The surface that this nanobody covered on the quinol monooxygenase YgiN had two parts: a helical stretch rich in alanines and larger hydrophobic side chains, and a neighbouring strand carrying a lysine and an arginine. All structures and binding effects described here were predicted by computation, and none was measured.

Target sequence: MLIAHVEFRVQPEDRDAALSLLLQEAQKVRAMAGNQKFQAFLNPEQADTLEIVHEWDNEDGFATYLASENFAAIGAALGPKMTAPPVSKRFTATPLAQ

Starting nanobody: QVQLVESGGGLVQAGGSLRLSCAASGFIENILALRWYRQAPGKEREWVAAIVWRSGETYYADSVKGRFTISRDNAKNTVYLQMNSLKPEDTAVYYCNVIADDDDYDYGEYWGQGTQVTVSA

Predicted complex (target, then binder):
């Protein structure tokens, strides 16, 4: 499976609006083939910071999301709020049994 | 790093065709997706089309479906946008965009400089 962690920063006063956009995106992404998780998190120690955790069956599922209209739309909505480029880290992982 | 150069823009009459090129260099095996955007004067940049690099699957905005086609030249590190049945509302600066792996298991988003497409009535 593929795991991705996407961290990005906004003005602190924009964080709740950014979270709301991500919660709407999550409903759409979870309906995509191969998605196992799309979850937004706030950083309680950094008021300007959000993180998205992705889980996909494979790299192709994630790449399909990046090529999707969903990803383009959320990028257009969040981009003006971002104060720095996002930081994304990706891992291949095998779930441990039981 | 991925470097992007667009070409093929120009002036064309409504109903005509153009083929845009995007030459991507650097770590080609690290490309995840290549996307086409456009921006008309006074408007926000809008997504037009995309190709998943490994699978070759293509996706299009409703406004261009059936008229625009992405293709790849296997002999060159080049992606094309074939634009047929052009309309005046297709007038915009067209941008190539790439999402690719970066250092330390990150990925980055890269933009070309753009190429102007003008469709006259």
């Amino acid at each position: 499976m593929l795991i991705a962690h996407v961290e990005f920063r906004v003005q602190p006063e924009d964080r709740d609006a950014a979270l709301s956009l991500l919660l709407q995106e999550a409903q759409k992404v979870r309906a995509m083939a191969g998605n196992q998780k799309f979850q937004a998190f706030l950083n309680p120690e950094q008021a300007d910071t959000l993180e998205i955790v992705h889980e996909w069956d494979n790299e192709d599922g994630f790449a399909t999301y990046l090529a999707s209209e969903n990803f383009a739309a959320i990028g257009a909505a969040l981009g003006p709020k971002m104060t720095a480029p996002p930081v994304s880290k990706r891992f291949t992982a095998t779930p441990l049994a039981q | 790093q991925v470097q992007l150069v667009e070409s093929g823009g120009g002036l064309v009459q409504a109903g005509g065709s153009l083929r845009l090129s995007c030459a991507a260099s650097g770590f080609i095996e690290n490309i995840l997706a290549l996307r086409w955007y456009r921006q008309a004067p006074g408007k926000e940049r809008e997504w037009v089309a995309a190709i998943v690099w490994r699978s070759g699957e293509t996706y299009y905005a409703d406004s261009v479906k059936g008229r625009f086609t992405i293709s790849r030249d296997n002999a060159k590190n080049t992606v094309y946008l074939q634009m047929n049945s052009l309309k005046p509302e297709d007038t915009a600066v067209y941008y190539c965009n790439v999402i690719a792996d970066d250092d330390d298991y990150d990925y980055g988003e890269y933009w070309g400089q753009g190429t102007q497409v003008t469709v006259s009535a």

Numbering is sequential along each chain, not an antibody scheme. At the outset, CDR1, CDR2, framework Trp47 and CDR3's Ile99 lay against the helical stretch, while more of CDR3 met the strand. Salt bridges joined binder Arg54 to target Asp60 and binder Asp101 to target Arg90.

## Candidate 1

Our model estimated that Arg35Tyr, Ile99Met and Asp106Ser together sharply diminished binding. In the starting binder, Arg35 and Ile99 shared target Phe71, Ile99 also met target Leu66, and Asp106 hydrogen-bonded to the backbone of target Ser88. The variant could not be placed reliably, so its contacts offered no explanation, and the starting design remained the current lead.

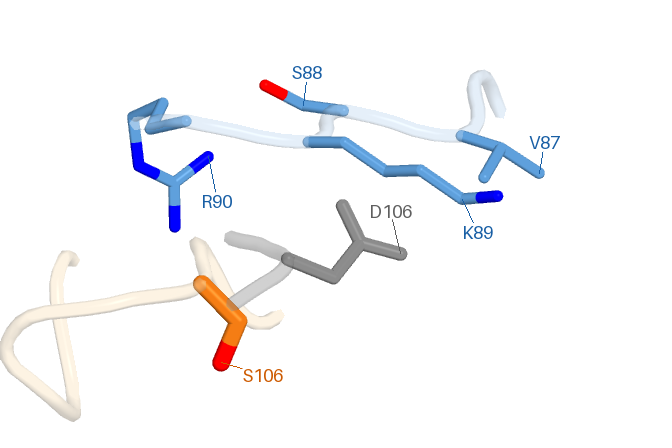
Asp106Ser near target Val87 to Arg90, with the old side chain gray, the new one orange and target residues blue. Each close-up shows one of several predicted models, with close polar atoms joined by dashes; the text counts only contacts that most of the models share.

## Candidate 2

Predicted binding for the Val52Leu variant was far lower than for the current lead. In CDR2, valine had rested on target Ala63; leucine reached target Thr64 and Ala67 as well. However, binder Ala33 lost target Leu66, and CDR3 lost two hydrogen bonds to the strand. The longer side chain probably nudged the whole binder out of position.

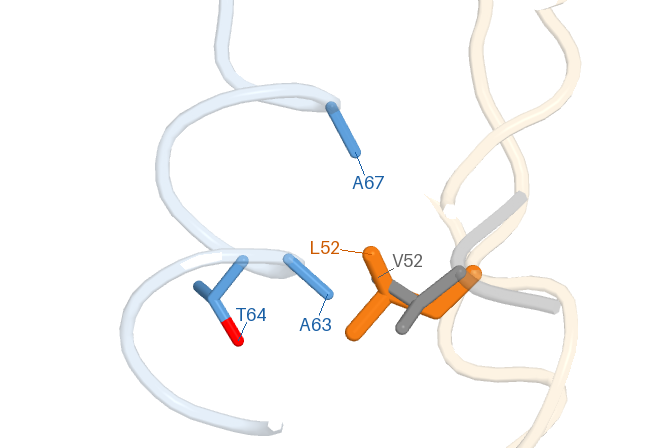
Val52Leu beside target Ala63, Thr64 and Ala67.

## Candidate 3

Binding-wise, the Ala33Val variant was predicted to be improved, and it became the current lead. This CDR1 position still touched target Leu66 and Ala67, where two extra methyl groups may have made a snugger hydrophobic fit. Binder Tyr59 gained target Thr64, although the hydrogen bonds from binder Tyr105 and Asp106 to the strand were lost.

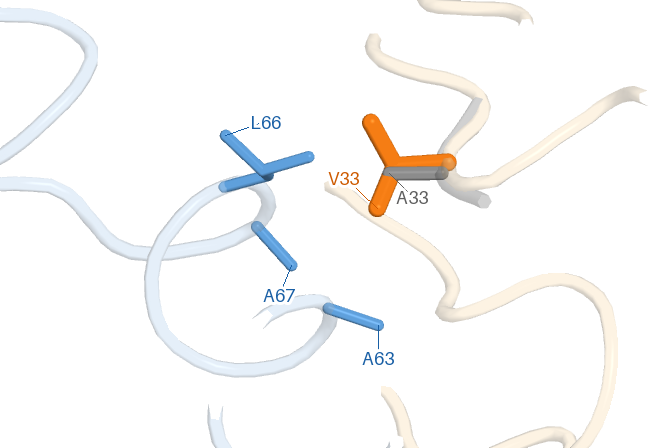
Ala33Val beside target Ala63, Leu66 and Ala67.

## Candidate 4

The thing to know about Arg35Ser, Asp106Thr and Tyr107Trp is that together they left predicted binding about the same. In CDR3, Trp107 kept tyrosine's contacts with target Ser88 and Arg90 and added target Val6, Phe62, Leu66 and Lys89. Thr106 settled on target Lys89, where aspartate had only grazed the strand. But Ser35 gave up target Phe71, and binder Leu32 lost target Leu66, so gains and losses may have cancelled. The lead stayed.

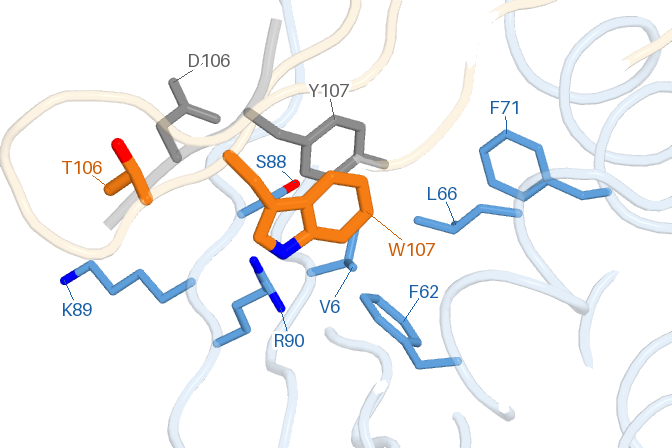
Tyr107Trp and Asp106Thr among target Val6, Phe62, Leu66, Phe71 and Ser88 to Arg90.

## Candidate 5

With Tyr105Gly and Asp106Gly, binding was expected to be stronger than the current lead's, and both were carried forward. Tyr105 had leaned on target Lys89, while Asp106 hardly reached the strand. Both glycines now hydrogen-bonded through their backbones to target Arg90. Binder Asp104 gained a backbone hydrogen bond to target Lys89, and Tyr107 reached target Val6 and Phe62. Glycine's conformational freedom plausibly let CDR3 lie closer along the strand.

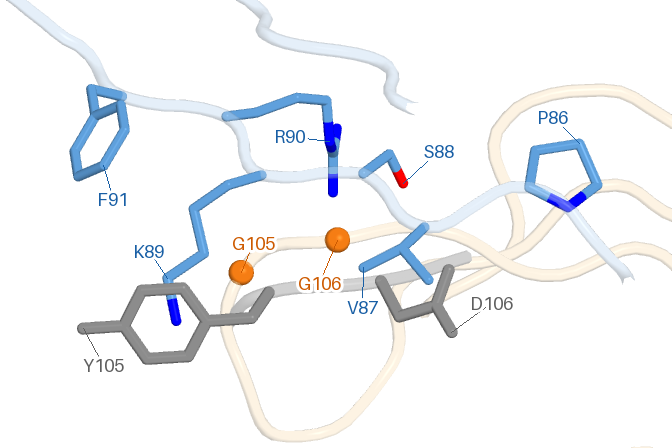
Tyr105Gly and Asp106Gly alongside target Pro86 to Phe91.

## Candidate 6

Our model estimated that Arg35Met with Tyr59Phe diminished binding. In CDR2, Phe59 kept tyrosine's contacts with target Thr64 and Ala67. Met35, however, left target Phe71 and merely brushed the helix, and binder Leu32 lost target Leu66. That suggested arginine's reach was useful, though the missing tyrosine hydroxyl could also have mattered.

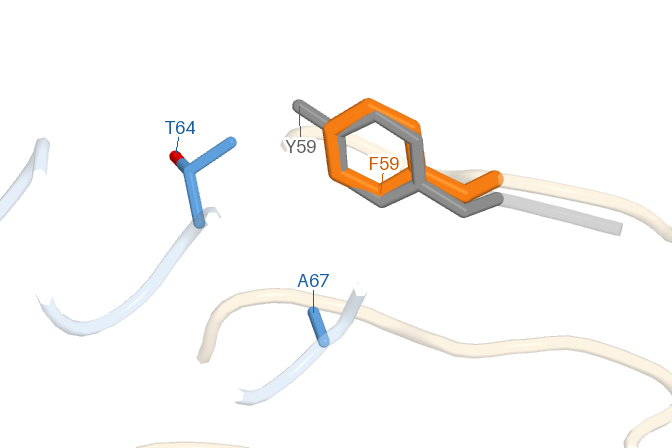
Tyr59Phe beside target Thr64 and Ala67.

## Candidate 7

Computed binding for the Ile28Thr, Glu29Leu and Asp102Asn variant seemed level with the current lead, which was retained. These positions, two in CDR1 and one in CDR3, made no lasting target contact before or after, which probably explained the indifference.

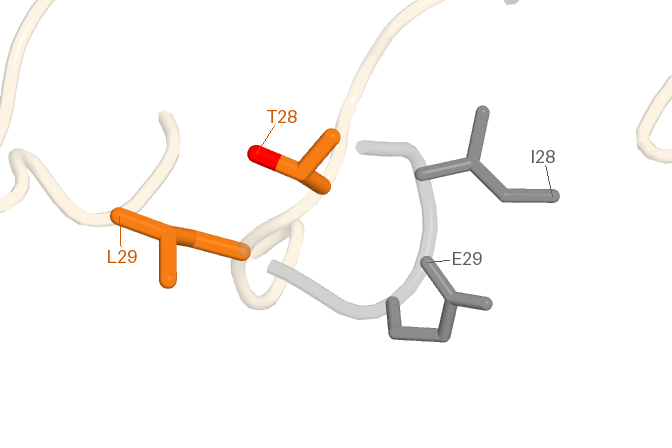
Ile28Thr and Glu29Leu, with the old binder overlaid on the new pose and no target residue close enough to draw.

## Candidate 8

Binding-wise, Asp104Glu was essentially unchanged in the model and was not kept. Either CDR3 residue hydrogen-bonded to target Lys89 through its backbone, a contact that an extra side-chain methylene need not disturb.

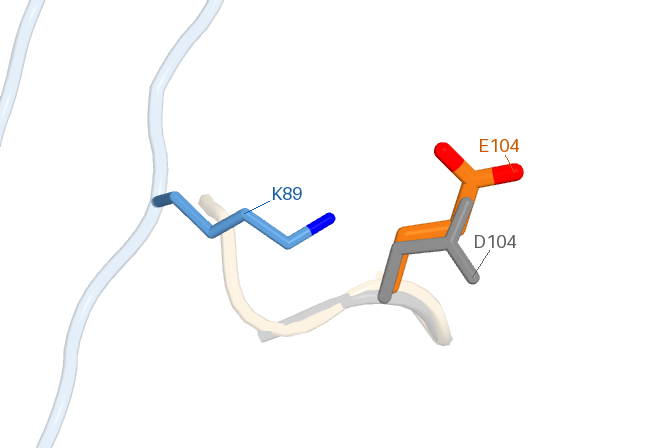
Asp104Glu beside target Lys89.

## Candidate 9

Leu32Val, Ile99Phe and Asp104Asn together weakened the predicted interaction. In CDR1, the shorter Val32 exchanged target Leu66 for Ala63. Phe99 still met target Leu66 and Phe71, and Asn104 kept the backbone bond, but binder Tyr107 lost target Val6. The bulkier ring at 99 may have crowded this hydrophobic patch, although its effect was not isolated.

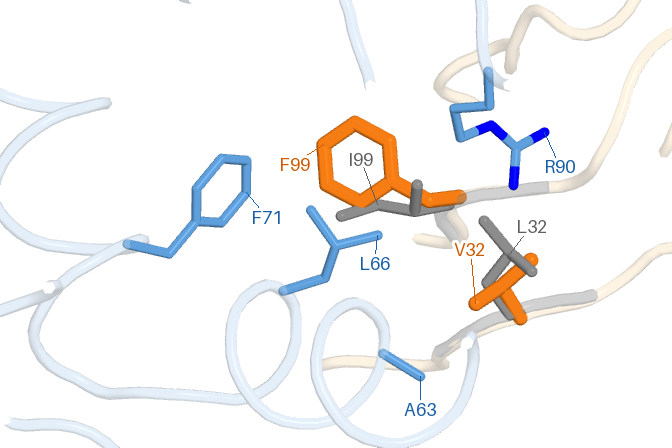
Leu32Val and Ile99Phe among target Ala63, Leu66, Phe71 and Arg90.

## Candidate 10

For Leu32Ile, Leu34Met and Ser55Thr, expected binding was stronger than the current lead's, and this variant took over. Ile32 shifted from target Leu66 to Ala63, Met34 stayed clear of the target as leucine had, and Thr55 in CDR2 newly grazed target Asp60. These modest changes did not explain the gain or single out a replacement.

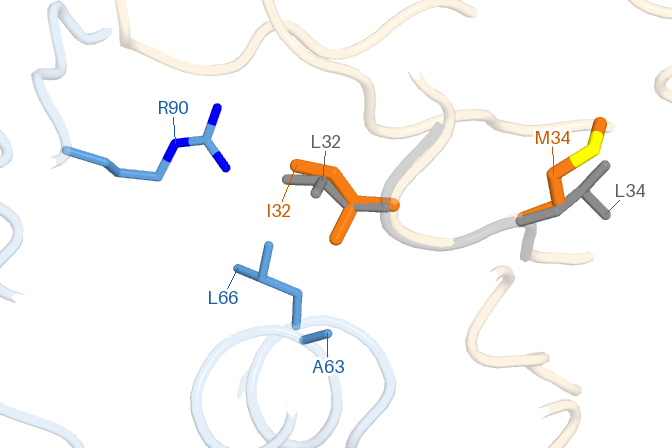
Leu32Ile and Leu34Met with target Ala63, Leu66 and Arg90.

## Candidate 11

Our model estimated that Ala50Gly did not appreciably change binding, so alanine stayed. Removing this CDR2 methyl loosened contact with target Ala67, but binder Val33, Trp47 and Tyr59 picked up target Ala63, Ser68 and Thr64, respectively, perhaps in compensation.

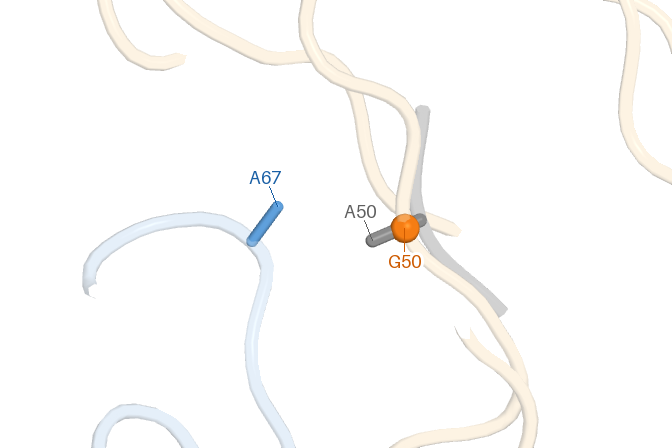
Ala50Gly beside target Ala67.

## Candidate 12

Predicted binding for Asp104Glu, now on the newer background, seemed level with the current lead, which stood. Here Asp104 made both a backbone hydrogen bond and a salt bridge with target Lys89. Glutamate kept only the former, suggesting that the salt bridge contributed little.

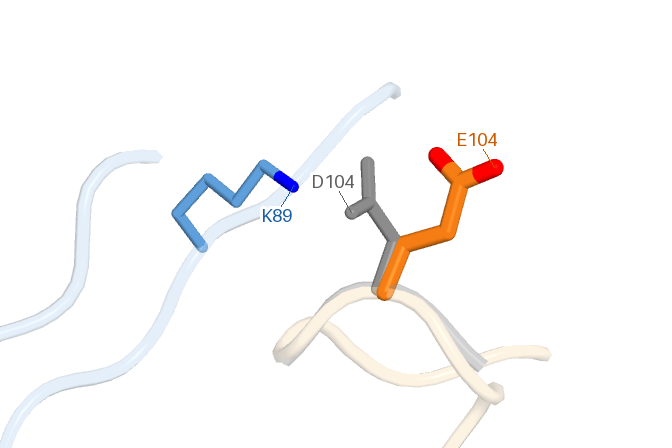
Asp104Glu next to target Lys89.

## Candidate 13

The Arg54Val, Asp101Gly and Asp104Thr variant was severely impaired in modelled binding. The original side chains had formed salt bridges with target Asp60, Arg90 and Lys89, respectively. No dependable pose emerged without them. Losing charge pairing at both helix and strand was a plausible cause, but the individual costs could not be separated.

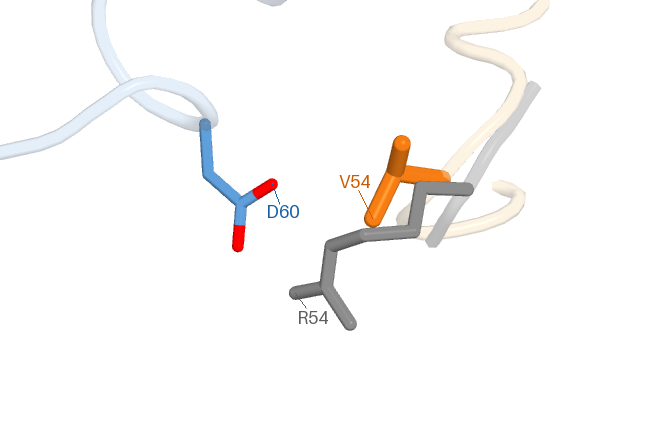
Arg54Val near target Asp60, with the variant overlaid on the earlier design's pose.

## Candidate 14

The thing to know about Ile32Leu, Val33Ala and Asp104Lys is that they left predicted affinity roughly where it was, and the lead held. Leu32 returned from target Ala63 to Leu66, Ala33 kept only target Ala67, and Lys104 scarcely met target Lys89. New contacts from binder Thr55 to target Asp60 and binder Tyr59 to target Thr64 may have compensated. Valine's earlier advantage at 33 apparently depended on its surroundings.

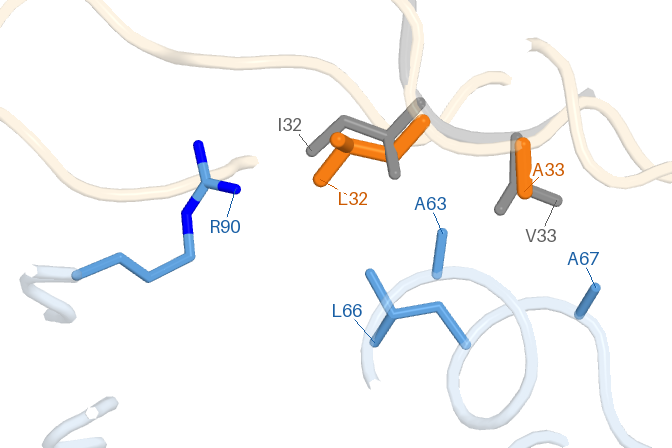
Ile32Leu and Val33Ala among target Ala63, Leu66, Ala67 and Arg90.

## Candidate 15

For Asp104Thr, binding was expected to be on par with the current lead's, and aspartate remained. Threonine lost both bonds to target Lys89 and only skimmed the strand. This tolerance pointed to Arg54Val, Asp101Gly or the combination as the trouble in candidate 13.

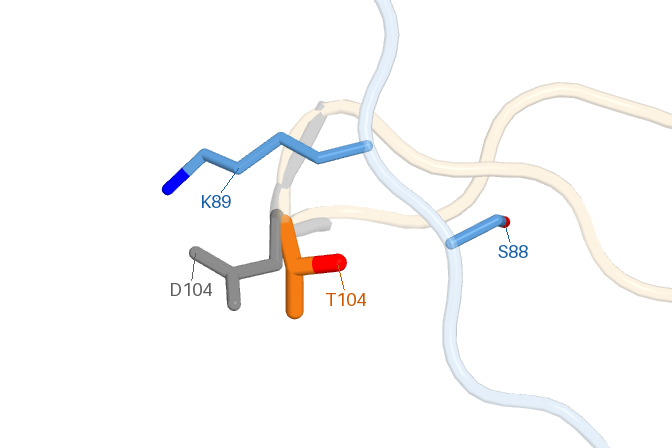
Asp104Thr beside target Ser88 and Lys89.

## Candidate 16

Our model estimated that combining Ile28Thr, Glu29Leu and Asp104Glu made little difference to binding, and none was adopted. The CDR1 pair again stayed off the target, while Glu104 kept the backbone bond to target Lys89 without the salt bridge.

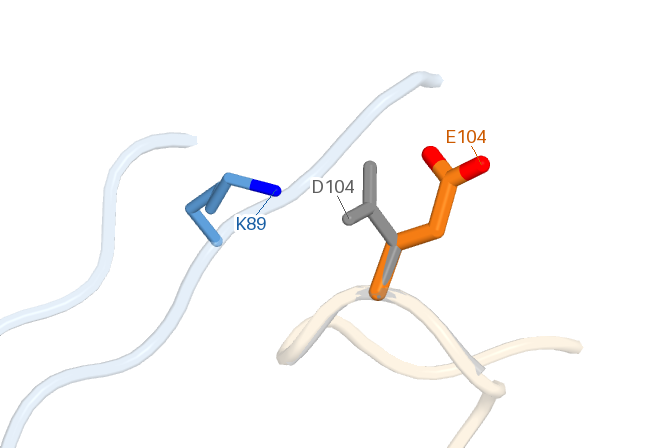
Asp104Glu with target Lys89.

## Candidate 17

Computed binding for Tyr59Trp with Ile99Phe seemed lower than for the current lead. Trp59 touched target Thr64 in addition to Ala67, and Phe99 retained target Leu66 and Phe71, but binder Tyr107 lost target Leu66. Both Phe99 variants had thus cost Tyr107 a contact, consistent with crowding, though Trp59 could have contributed.

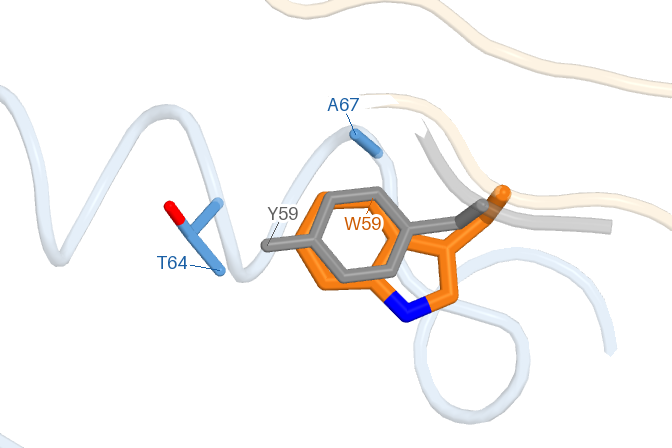
Tyr59Trp beside target Thr64 and Ala67.

## Candidate 18

Binding-wise, the Asp101Asn, Asp104Val and Gly106Arg variant was predicted to be impaired. Asn101 reduced the salt bridge with target Arg90 to a hydrogen bond, Val104 let go of target Lys89, and Arg106 lost glycine's backbone bond to target Arg90. Binder Tyr107 also withdrew from target Val6, Phe62 and Leu66. A bulkier, more positive loop probably suited this basic strand poorly.

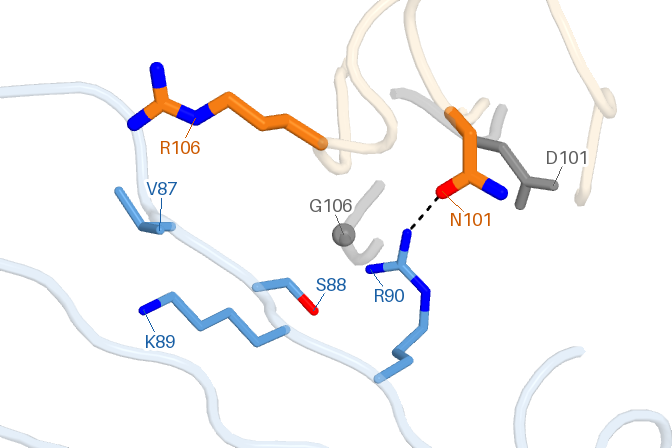
Gly106Arg and Asp101Asn alongside target Val87 to Arg90.

## Candidate 19

Ala50Ser with Asp104Met left the modelled interaction about as strong as before, and neither was kept. Ser50 still rested on target Ala67 and added a hydrogen bond to its backbone, perhaps only repaying the cost of taking a hydroxyl out of water. Met104 lost the salt bridge to target Lys89 but preserved the backbone bond.

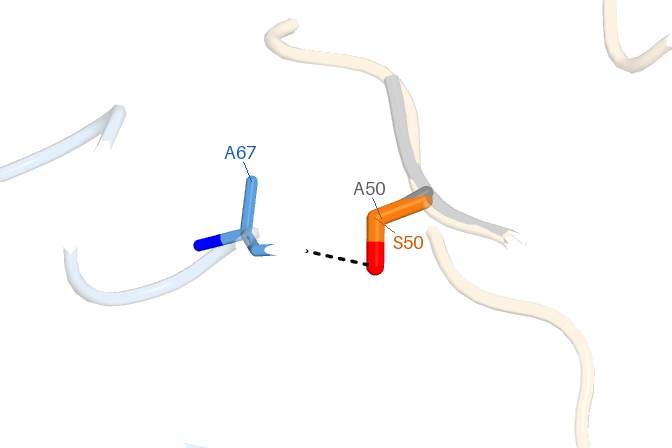
Ala50Ser beside target Ala67.

## The resulting nanobody

The best design overall was candidate 10, carrying Leu32Ile, Ala33Val, Leu34Met, Ser55Thr, Tyr105Gly and Asp106Gly. Its predicted binding was far better than the starting nanobody's, and its interface was modelled with confidence.

Final sequence: QVQLVESGGGLVQAGGSLRLSCAASGFIENIIVMRWYRQAPGKEREWVAAIVWRTGETYYADSVKGRFTISRDNAKNTVYLQMNSLKPEDTAVYYCNVIADDDDGGYGEYWGQGTQVTVSA

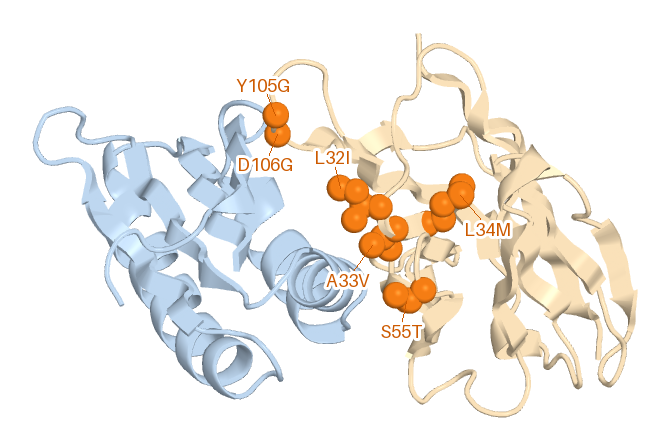
The final complex, with the target pale blue, the binder pale orange and side chains that differ from the start as orange spheres.

## What the target asked of a binder

On the helical stretch, the predictions favored compact hydrophobic side chains: binder Ile32, Val33, Val52 and Ile99 against target Ala63, Leu66, Ala67 and Phe71, with a small residue at 50. Binder Arg35, Trp47 and Tyr59 completed that face. Extra bulk was best avoided, most clearly leucine at 52 and, on evidence from combinations only, larger residues at 59 and 99.

Along the strand, they favored paired glycines at binder 105 and 106 for backbone hydrogen bonds to target Arg90, and an aromatic at 107 reaching target Val6, Phe62 and Leu66. They also favored keeping binder Arg54 and Asp101 opposite target Asp60 and Arg90, though neither was tested alone. Binder position 104 accepted varied chemistry, and 28, 29 and 102 tolerated the replacements tried. The changes to avoid were those that stripped out several charge pairs together or loosened CDR3 from the strand and its adjoining hydrophobic patch.